Antibody variants against an MPN domain protein

A valine near the end of a helix stands out on this target, an MPN domain-containing protein from Sphingomonadales. Both the heavy chain (HC) and the light chain (LC) of an antibody Fv reach its small, nonpolar side chain.

Target: MQVMLSSALHAQMLALAEVAHPHECCGLLFGDDGAIRRMQPVANVSDTPDRAFEIDPAALIAAERAMRQGGERLIGHYHSHPNGRAEPSPCDAASAAADGRLWLVIAGRAITGWRAQSAGALLGRFDPVDLVLAD

Starting design: VH: QVQLVQSGAEVKKPGASVKVSCKAFGYTFTDSSIHWVRQAPGQGLEWVGWIFPDSGSTRYAQKFQGRVTMTRDTSISTAYMELSRLRSDDTAVYYCARPHGDSLIRIDSWGQGTMVTVSS VL: DIQMTQSPSSVSASVGDRVTIACQASQYIVSGVNWYQQRPGKAPQLLIYKASTLQSGVPSRFSGSGSGTDFTLTINSLQPEDFATYYCQQSLLAPWTFGGGTKLEIK

Co-folded model of the target and the binder:
């Protein structure tokens, strides 16, 4: 299972995590089933941003509305782990719906991809995605 | 000591192309991005694009898309910016710049600038 | 593209004054702002990155603040060598757009 993104977009995700450190950053991903084409940073509205993220619900609503009006497809989101663990956490698994959406986790210089599934290999929720740099 | 050394000034006619070089010293060239920024006389700074030397991947500001090509030669630690179909409003100083160490955002090393003059 | 609206476009001030320069992003950019000083005929020099982190070797009279969309560069106790043009730049999402600049003139 492969999902493509550009080297430029990959570098931008690492830069967002660098800027936000030691807080978790988060944002929305747009593209299609095989490619991430754009990211949109959003505010982390968690009360504990050093160890948790919460995407501003207004940003999610706006993205869904834009998609229904013929805009870009919302395919998932990303967030960072300042602790350096490049996998979804038990907290992430507890919060995730089994909706098949893409979860990107940024830790240090690593970015890993996961799809939220009802019986995923990791924590019963996440199946790994092969992120392929393509330009 | 990180240093970026650019090629010398160029005078071109409208419709020509120019290729500016930026030779990197004091670090592993493929570890860091190279940005290109220009400044017309008396005007502000304008981002042209970037290149990632290890992959050769590029991104350009929309106004330059189709006219700019950024390349590199990793064997001589040199980045290039070529701008085609030159117009008089392309007259500017062109800078290359890079981030500090392994940072992606701390742009603290700048070349000396290359003046490109486009006149008939 | 992210627009960076910088104000004022120029400011006149005396040595010893406190000067504040503002920069507003057209969308949320976390703290992804660099501030530069440029003297005539010279390349820009980085003053501040990550909105508030002072570059090595920059005098402590320079400081940056802000997050999200609204950012400020402050110069406390202005010195004669601070006569220059100042630029903000959003440094996260390509294109890495600059503000229009603020020319600081000494009265």
């Amino acid at each position: 299972m492969q999902v493509m993104l550009s080297s430029a977009l990959h570098a931008q995700m690492l830069a967002l995590a660098e800027v936000a450190h030691p807080h978790e950053c988060c944002g929305l991903l747009f593209g299609d089933d095989g490619a991430i084409r754009r990211m949109q940073p959003v505010a982390n509205v968690s009360d504990t941003p050093d160890r948790a993220f919460e995407i501003d619900p207004a940003a999610l609503i706006a993205a869904e509305r834009a998609m229904r009006q013929g805009g870009e497809r919302l395919i998932g989101h990303y967030h960072s782990h300042p602790n350096g663990r490049a996998e979804p956490s038990p907290c992430d698994a507890a919060s995730a719906a089994a909706d098949g959406r893409l979860w990107l986790v940024i830790a240090g210089r690593a970015i890993t991809g996961w799809r939220a599934q009802s019986a995923g290999a990791l924590l019963g929720r996440f199946d790994p995605v092969d992120l392929v740099l393509a330009d | 000591q990180v240093q970026l050394v650019q090629s010398g000034a160029e005078v071109k006619k409208p419709g020509a192309s120019v290729k500016v070089s930026c030779k990197a010293f004091g670090y592993t060239f493929t570890d860091s991005s190279i940005h290109w920024v220009r400044q017309a006389p008396g005007q502000g700074l304008e981002w042209v694009g970037w290149i990632f030397p290890d992959s050769g991947s590029t991104r350009y500001a929309q106004k330059f898309q189709g006219r700019v090509t950024m390349t590199r030669d990793t064997s001589i630690s040199t980045a290039y910016m070529e701008l085609s179909r030159l117009r008089s409003d392309d007259t500017a100083v062109y800078y290359c710049a890079r981030p500090h160490g392994d940072s992606l955002i701390r742009i603290d090393s700048w070349g000396q600038g290359t003046m490109v003059t486009v006149s008939s | 593209d992210i627009q960076m609206t910088q104000s004022p476009s120029s400011v006149s001030a005396s040595v010893g004054d406190r000067v504040t320069i503002a920069c507003q992003a057209s969308q949320y950019i976390v703290s992804g702002v660099n501030w530069y000083q440029q003297r005539p005929g010279k390349a820009p020099q980085l003053l501040i990155y990550k909105a508030s982190t002072l570059q090595s070797g920059v005098p402590s009279r320079f400081s940056g603040s802000g997050s999200g969309t609204d950012f400020t560069l402050t110069i406390n106790s202005l010195q004669p060598e601070d006569f220059a043009t100042y630029y903000c730049q959003q440094s996260l999402l390509a294109p890495w757009t600059f503000g229009g600049g603020t020319k600081l003139e000494i009265k």

All structures here are models, and every verdict on binding is predicted from them, not measured. Numbering is sequential along each chain, and antibody residues carry HC or LC.

At the start, that valine, target V19, is surrounded by HC I105, LC V30, LC K50 and LC L92. HC W50 and HC F52 cover the same helix around target A8, while LC Y28 lies against target P41, V42 and A43. Polar contacts reach target E18, R109 and D135. Each variant is compared with the parent, the best design so far.

What happens with LC S31R and LC W96F together?

Prediction: The variant ranks about the same, so the parent stays. LC S31 only grazes target V19, whereas arginine hydrogen-bonds to the backbone of target A20 and H21. LC W96 has no steady contact, and phenylalanine just brushes target Q12. Elsewhere, new bonds to target S7 and A8 come with lost packing at A8, V19 and V42, so gains and losses may cancel.

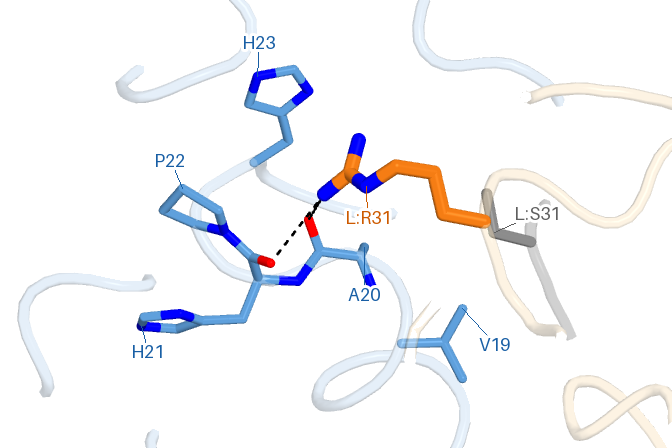
LC S31R beside target V19, A20 and H21, with the old side chain gray, the new one orange and the target blue. These views use one predicted model apiece and draw its polar contacts as dashes; only those that persist from model to model count as bonds in the text.

How does the interface respond to HC S55D with HC L104G?

Prediction: It ranks far worse, with no reliable model of the complex. In the parent, HC L104 rests on target L14 and A15 and bonds through its backbone to target E18, while HC S55 skims target S7. Glycine removes a nonpolar side chain and may loosen the loop, but the aspartate's new charge could also contribute.

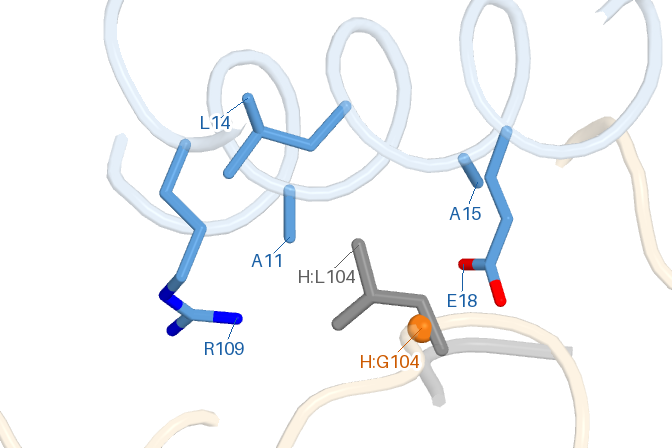
HC L104G with target L14, A15 and E18.

What if LC W96F is paired with LC V30N?

Prediction: This pair is computed to be favorable and gives the new parent. LC V30 touches target V19 and A20, and asparagine keeps the V19 contact, while LC F96 lightly meets target Q12. Nearby, LC L92 and LC A94 gain backbone hydrogen bonds to target Q12, although some HC contacts are lost. CDR-L3 may be settling better against the helix, but neither swap can take sole credit.

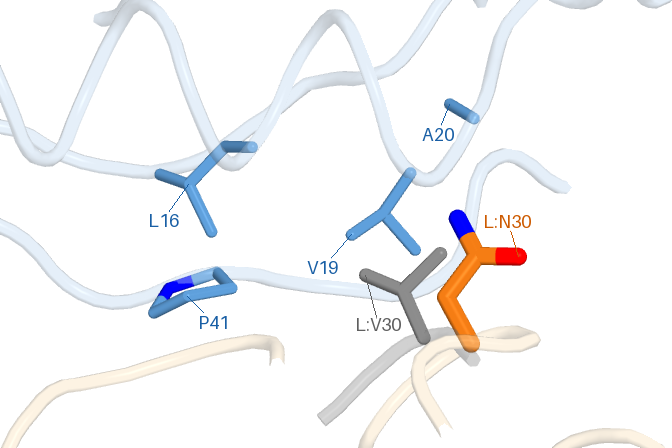
LC V30N with target L16, V19, A20 and P41.

What does an aromatic ring do in CDR-H3, as HC L104Y?

Prediction: The swap ranks far worse. Tyrosine keeps the leucine's contacts with target L14, A15 and E18, adds packing against target A11 and R109, and hydrogen-bonds to R109. These contacts do not explain the drop. The larger ring may carry a cost in strain or in burying its hydroxyl.

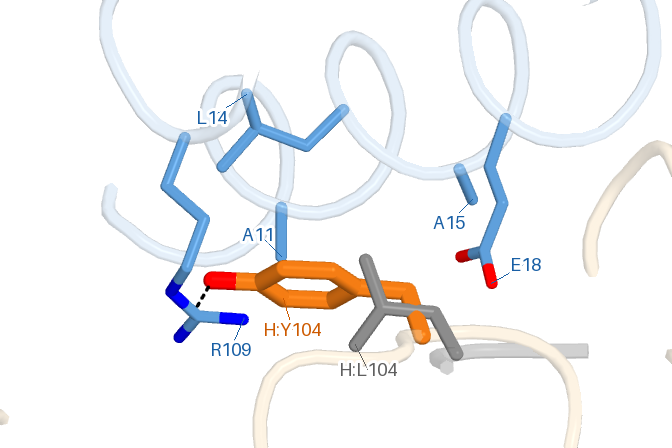
HC L104Y among target A11, L14, A15, E18 and R109.

Does it matter if HC R59K exchanges one positive side chain for another?

Prediction: The ranking is essentially unchanged, and arginine stays. HC R59 hardly reaches target Q12, and lysine makes no lasting contact, though LC N30 picks up target A20 elsewhere. The position seems too peripheral for such a conservative swap to register.

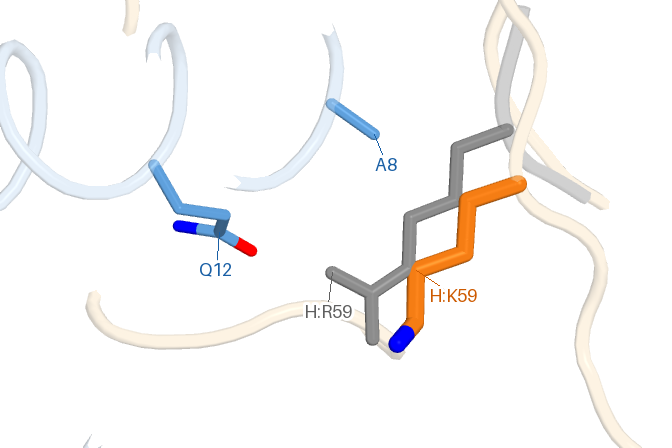
HC R59K near target A8 and Q12.

How do two beta-branched residues fare, HC S103T and LC L92V?

Prediction: Together they rank better, and both are carried forward. HC S103 hydrogen-bonds to target E18, whereas threonine leans against it. LC V92 keeps the leucine's contacts with target L16 and V19 but gives up P41 and the backbone bond to Q12. LC K50 loses hydrogen bonds, while HC W50 gains packing at target A8 and A11, and HC F52 at target S7. A snugger fit along the helix may outweigh the lost bonds.

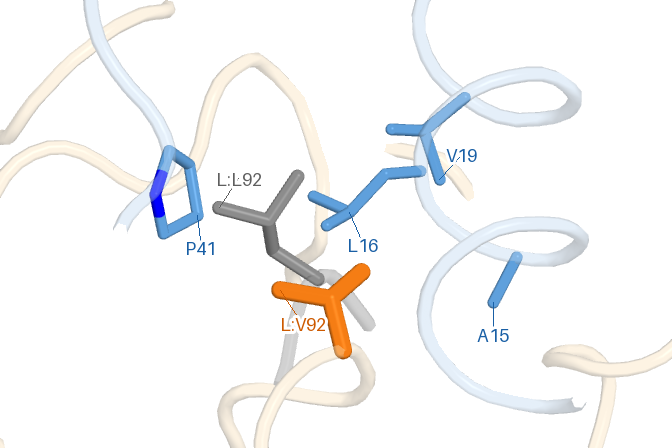
LC L92V with target A15, L16, V19 and P41.

What follows from HC S57G with LC G32N?

Prediction: The pair is computed to be strongly unfavorable, and the antibody cannot be placed with confidence. HC S57 touches and hydrogen-bonds to target D135, and glycine has no hydroxyl to offer. LC G32 sits just within reach of target V19, where asparagine may lack room. Either change could be responsible.

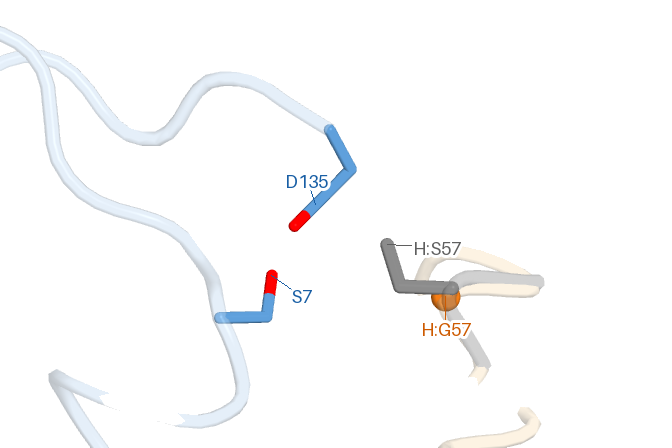
HC S57G laid onto the parent's pose, with target S7 and D135.

Suppose HC F52M comes with LC V92L: where does that rank?

Prediction: It ranks far worse, leaving no dependable structure to inspect. In the parent, HC F52 spreads over target S7, A8 and A11, small residues that suit a flat ring, and LC V92 meets target L16 and V19. Flexible methionine may cover its patch less well, but this variant cannot separate that from the return of leucine.

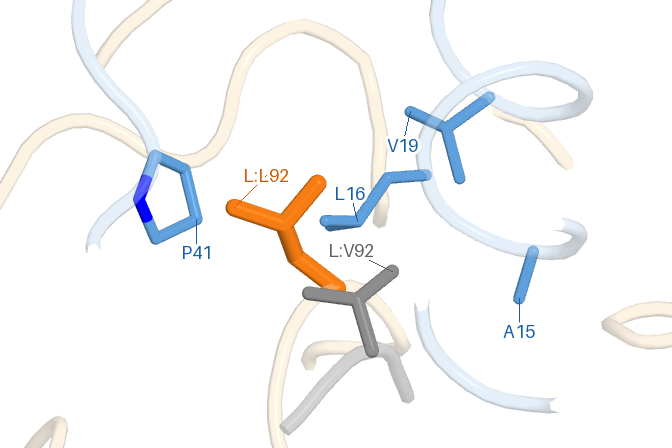
LC V92L with target A15, L16, V19 and P41.

What about HC T103P alongside LC L93Y?

Prediction: These swaps are computed to be highly unfavorable, and the bound arrangement is uncertain. HC T103 lies against target E18, and LC L93 against the nonpolar target M39 and P41. Proline could distort CDR-H3 by restricting its backbone, or tyrosine could be too bulky for the leucine's place.

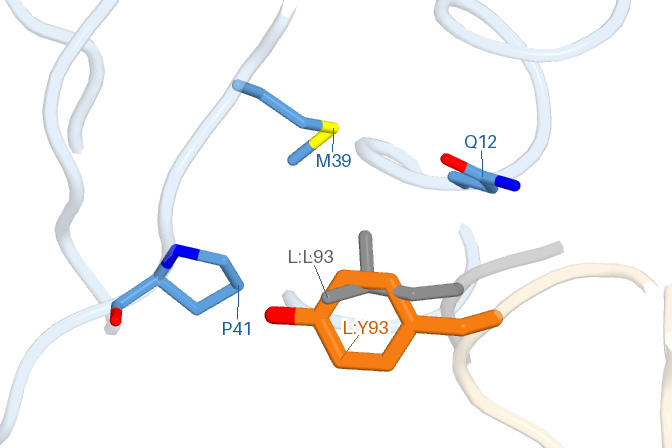
LC L93Y near target Q12, M39 and P41.

What does LC V92L do by itself?

Prediction: Alone, it ranks far worse and yields no trustworthy complex. Valine's fit against target L16 and V19 therefore appears important in this parent. Yet leucine is accommodated in the earlier designs with HC S103, so the preference seems to depend on context, perhaps because the helix sits differently with HC T103. This swap could also account for the drop seen with HC F52M, leaving methionine's own effect unknown.

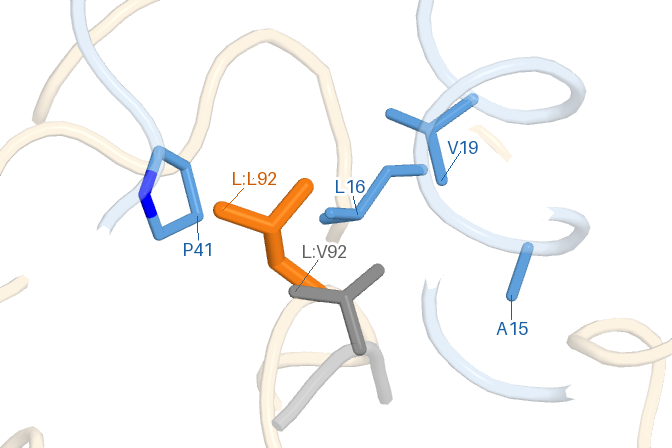
LC V92L beside target L16 and V19, with A15 and P41 also drawn.

Where do HC S57T and LC G32E take the design?

Prediction: The variant ranks far worse, with no clear placement on the target. Threonine retains a hydroxyl like the one HC S57 offers target D135, but adds a methyl group. Glutamate brings bulk and charge to where LC G32 grazes target V19. Both variants that enlarge this glycine fare badly, but both also alter HC S57, so the cause stays open.

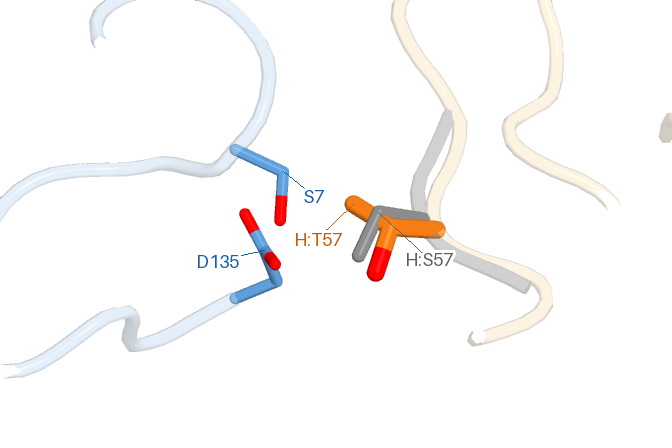
HC S57T laid onto the parent's pose, near target S7 and D135.

How does one ring compare with another in LC Y28H?

Prediction: Histidine is computed to be very unfavorable, and no convincing complex emerges. LC Y28 stretches across target P41, V42 and A43. A smaller, more polar ring probably covers this nonpolar stretch poorly, and here a single swap accounts for the result.

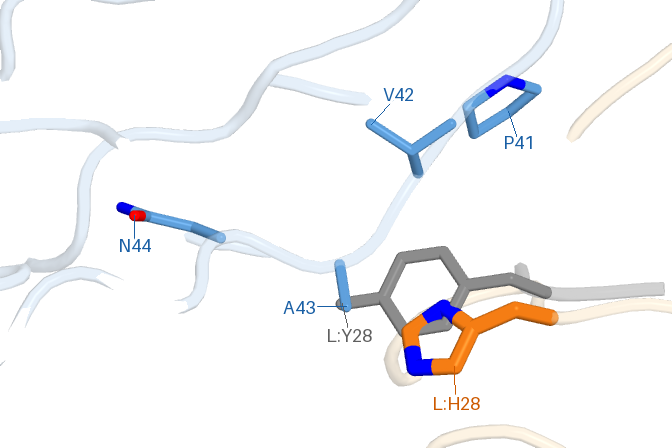
LC Y28H laid onto the parent's pose, with target P41, V42 and A43.

What comes of combining LC N30P and LC L93I?

Prediction: The combination ranks far worse, and its contacts cannot be read reliably. In the parent, LC N30 nestles against target V19 and A20, and LC L93 against target M39 and P41. Proline may reshape CDR-L1, while isoleucine branches nearer the backbone and may fit differently. Their effects cannot be separated.

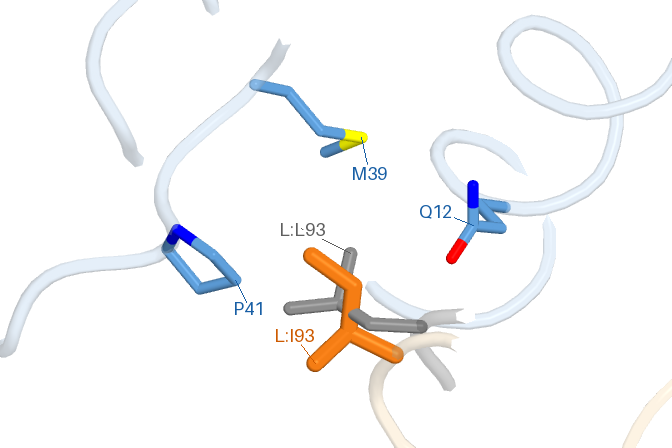
LC L93I with target Q12, M39 and P41.

How does LC S31R behave alone on the present parent?

Prediction: It ranks better and is kept. Where serine scarcely meets target V19, arginine lies against it and hydrogen-bonds to the backbone of target V19 and H21. HC D102 also regains a backbone bond to target R109. A long, positive side chain plausibly suits the free carbonyls at a helix end. The same swap with LC W96F leaves the starting design's rank about level, so its value seems to depend on the surrounding residues.

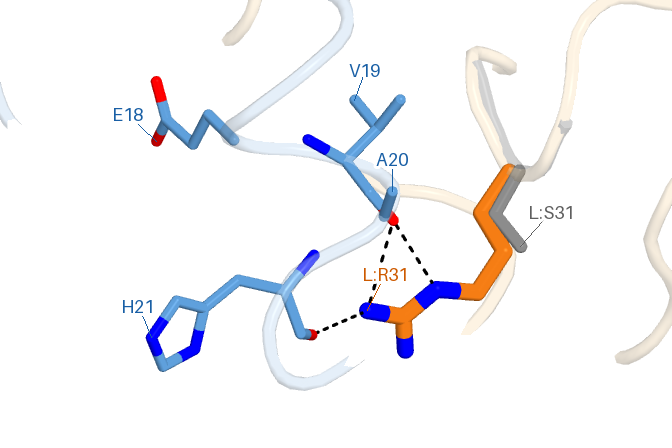
LC S31R with target E18, V19, A20 and H21.

And if HC L104Y is accompanied by HC D102G?

Prediction: The pair is computed to be strongly unfavorable, without a credible bound model. In the parent, HC D102 makes a backbone bond to target R109, and HC L104 sits on target A11 and A15. The result agrees with tyrosine's earlier showing, although glycine also removes a negative charge near target R109 and may slacken the loop.

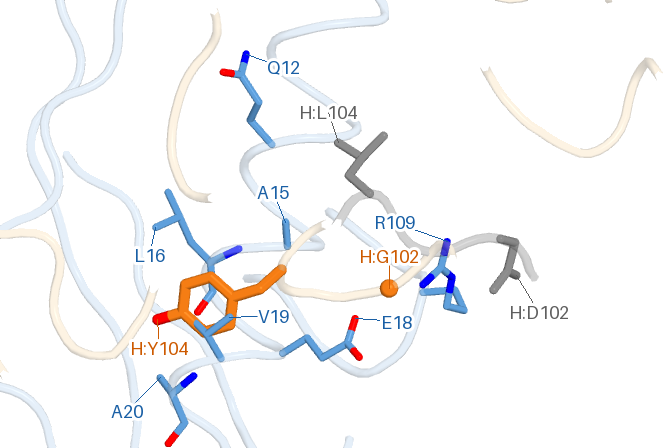
HC L104Y and HC D102G laid onto the parent's pose, with target A15, E18 and R109.

The best design overall carries HC S103T, LC V30N, LC S31R, LC L92V and LC W96F. It ranks far better than the start, and its interface is predicted with confidence.

Final design: VH: QVQLVQSGAEVKKPGASVKVSCKAFGYTFTDSSIHWVRQAPGQGLEWVGWIFPDSGSTRYAQKFQGRVTMTRDTSISTAYMELSRLRSDDTAVYYCARPHGDTLIRIDSWGQGTMVTVSS VL: DIQMTQSPSSVSASVGDRVTIACQASQYINRGVNWYQQRPGKAPQLLIYKASTLQSGVPSRFSGSGSGTDFTLTINSLQPEDFATYYCQQSVLAPFTFGGGTKLEIK

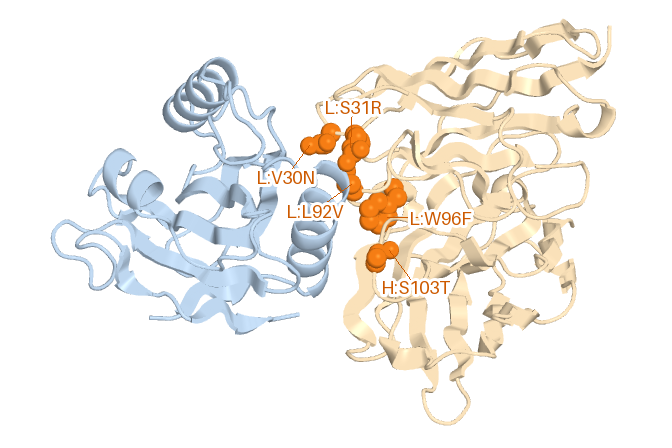
The final complex, with the target pale blue, the antibody pale orange and the side chains that differ from the start as orange spheres.

What, then, does this target want from a binder? The predictions favor closely fitted nonpolar cover along its helix: aromatic HC W50 and HC F52 around target A8, aliphatic HC L104 and HC I105 around target A15, and compact LC V92 at target L16 and V19, at least alongside HC T103. Beside the helix, they favor the broad ring of LC Y28 over target P41 to A43, with LC L93 on target M39 and P41. Polar groups complete the modelled interface, as LC R31 bonds to the backbone at the helix end, LC A94 to target Q12, HC S57 to target D135 and HC D102 to target R109.

The clearest swaps to avoid are HC L104Y, LC Y28H and, in this setting, LC V92L. New glycines or prolines in the contact loops and larger residues at LC G32 are also disfavored, though only on the evidence of paired swaps. Overall, the predictions appear to reward side chains that fit their place more than those that simply add contacts.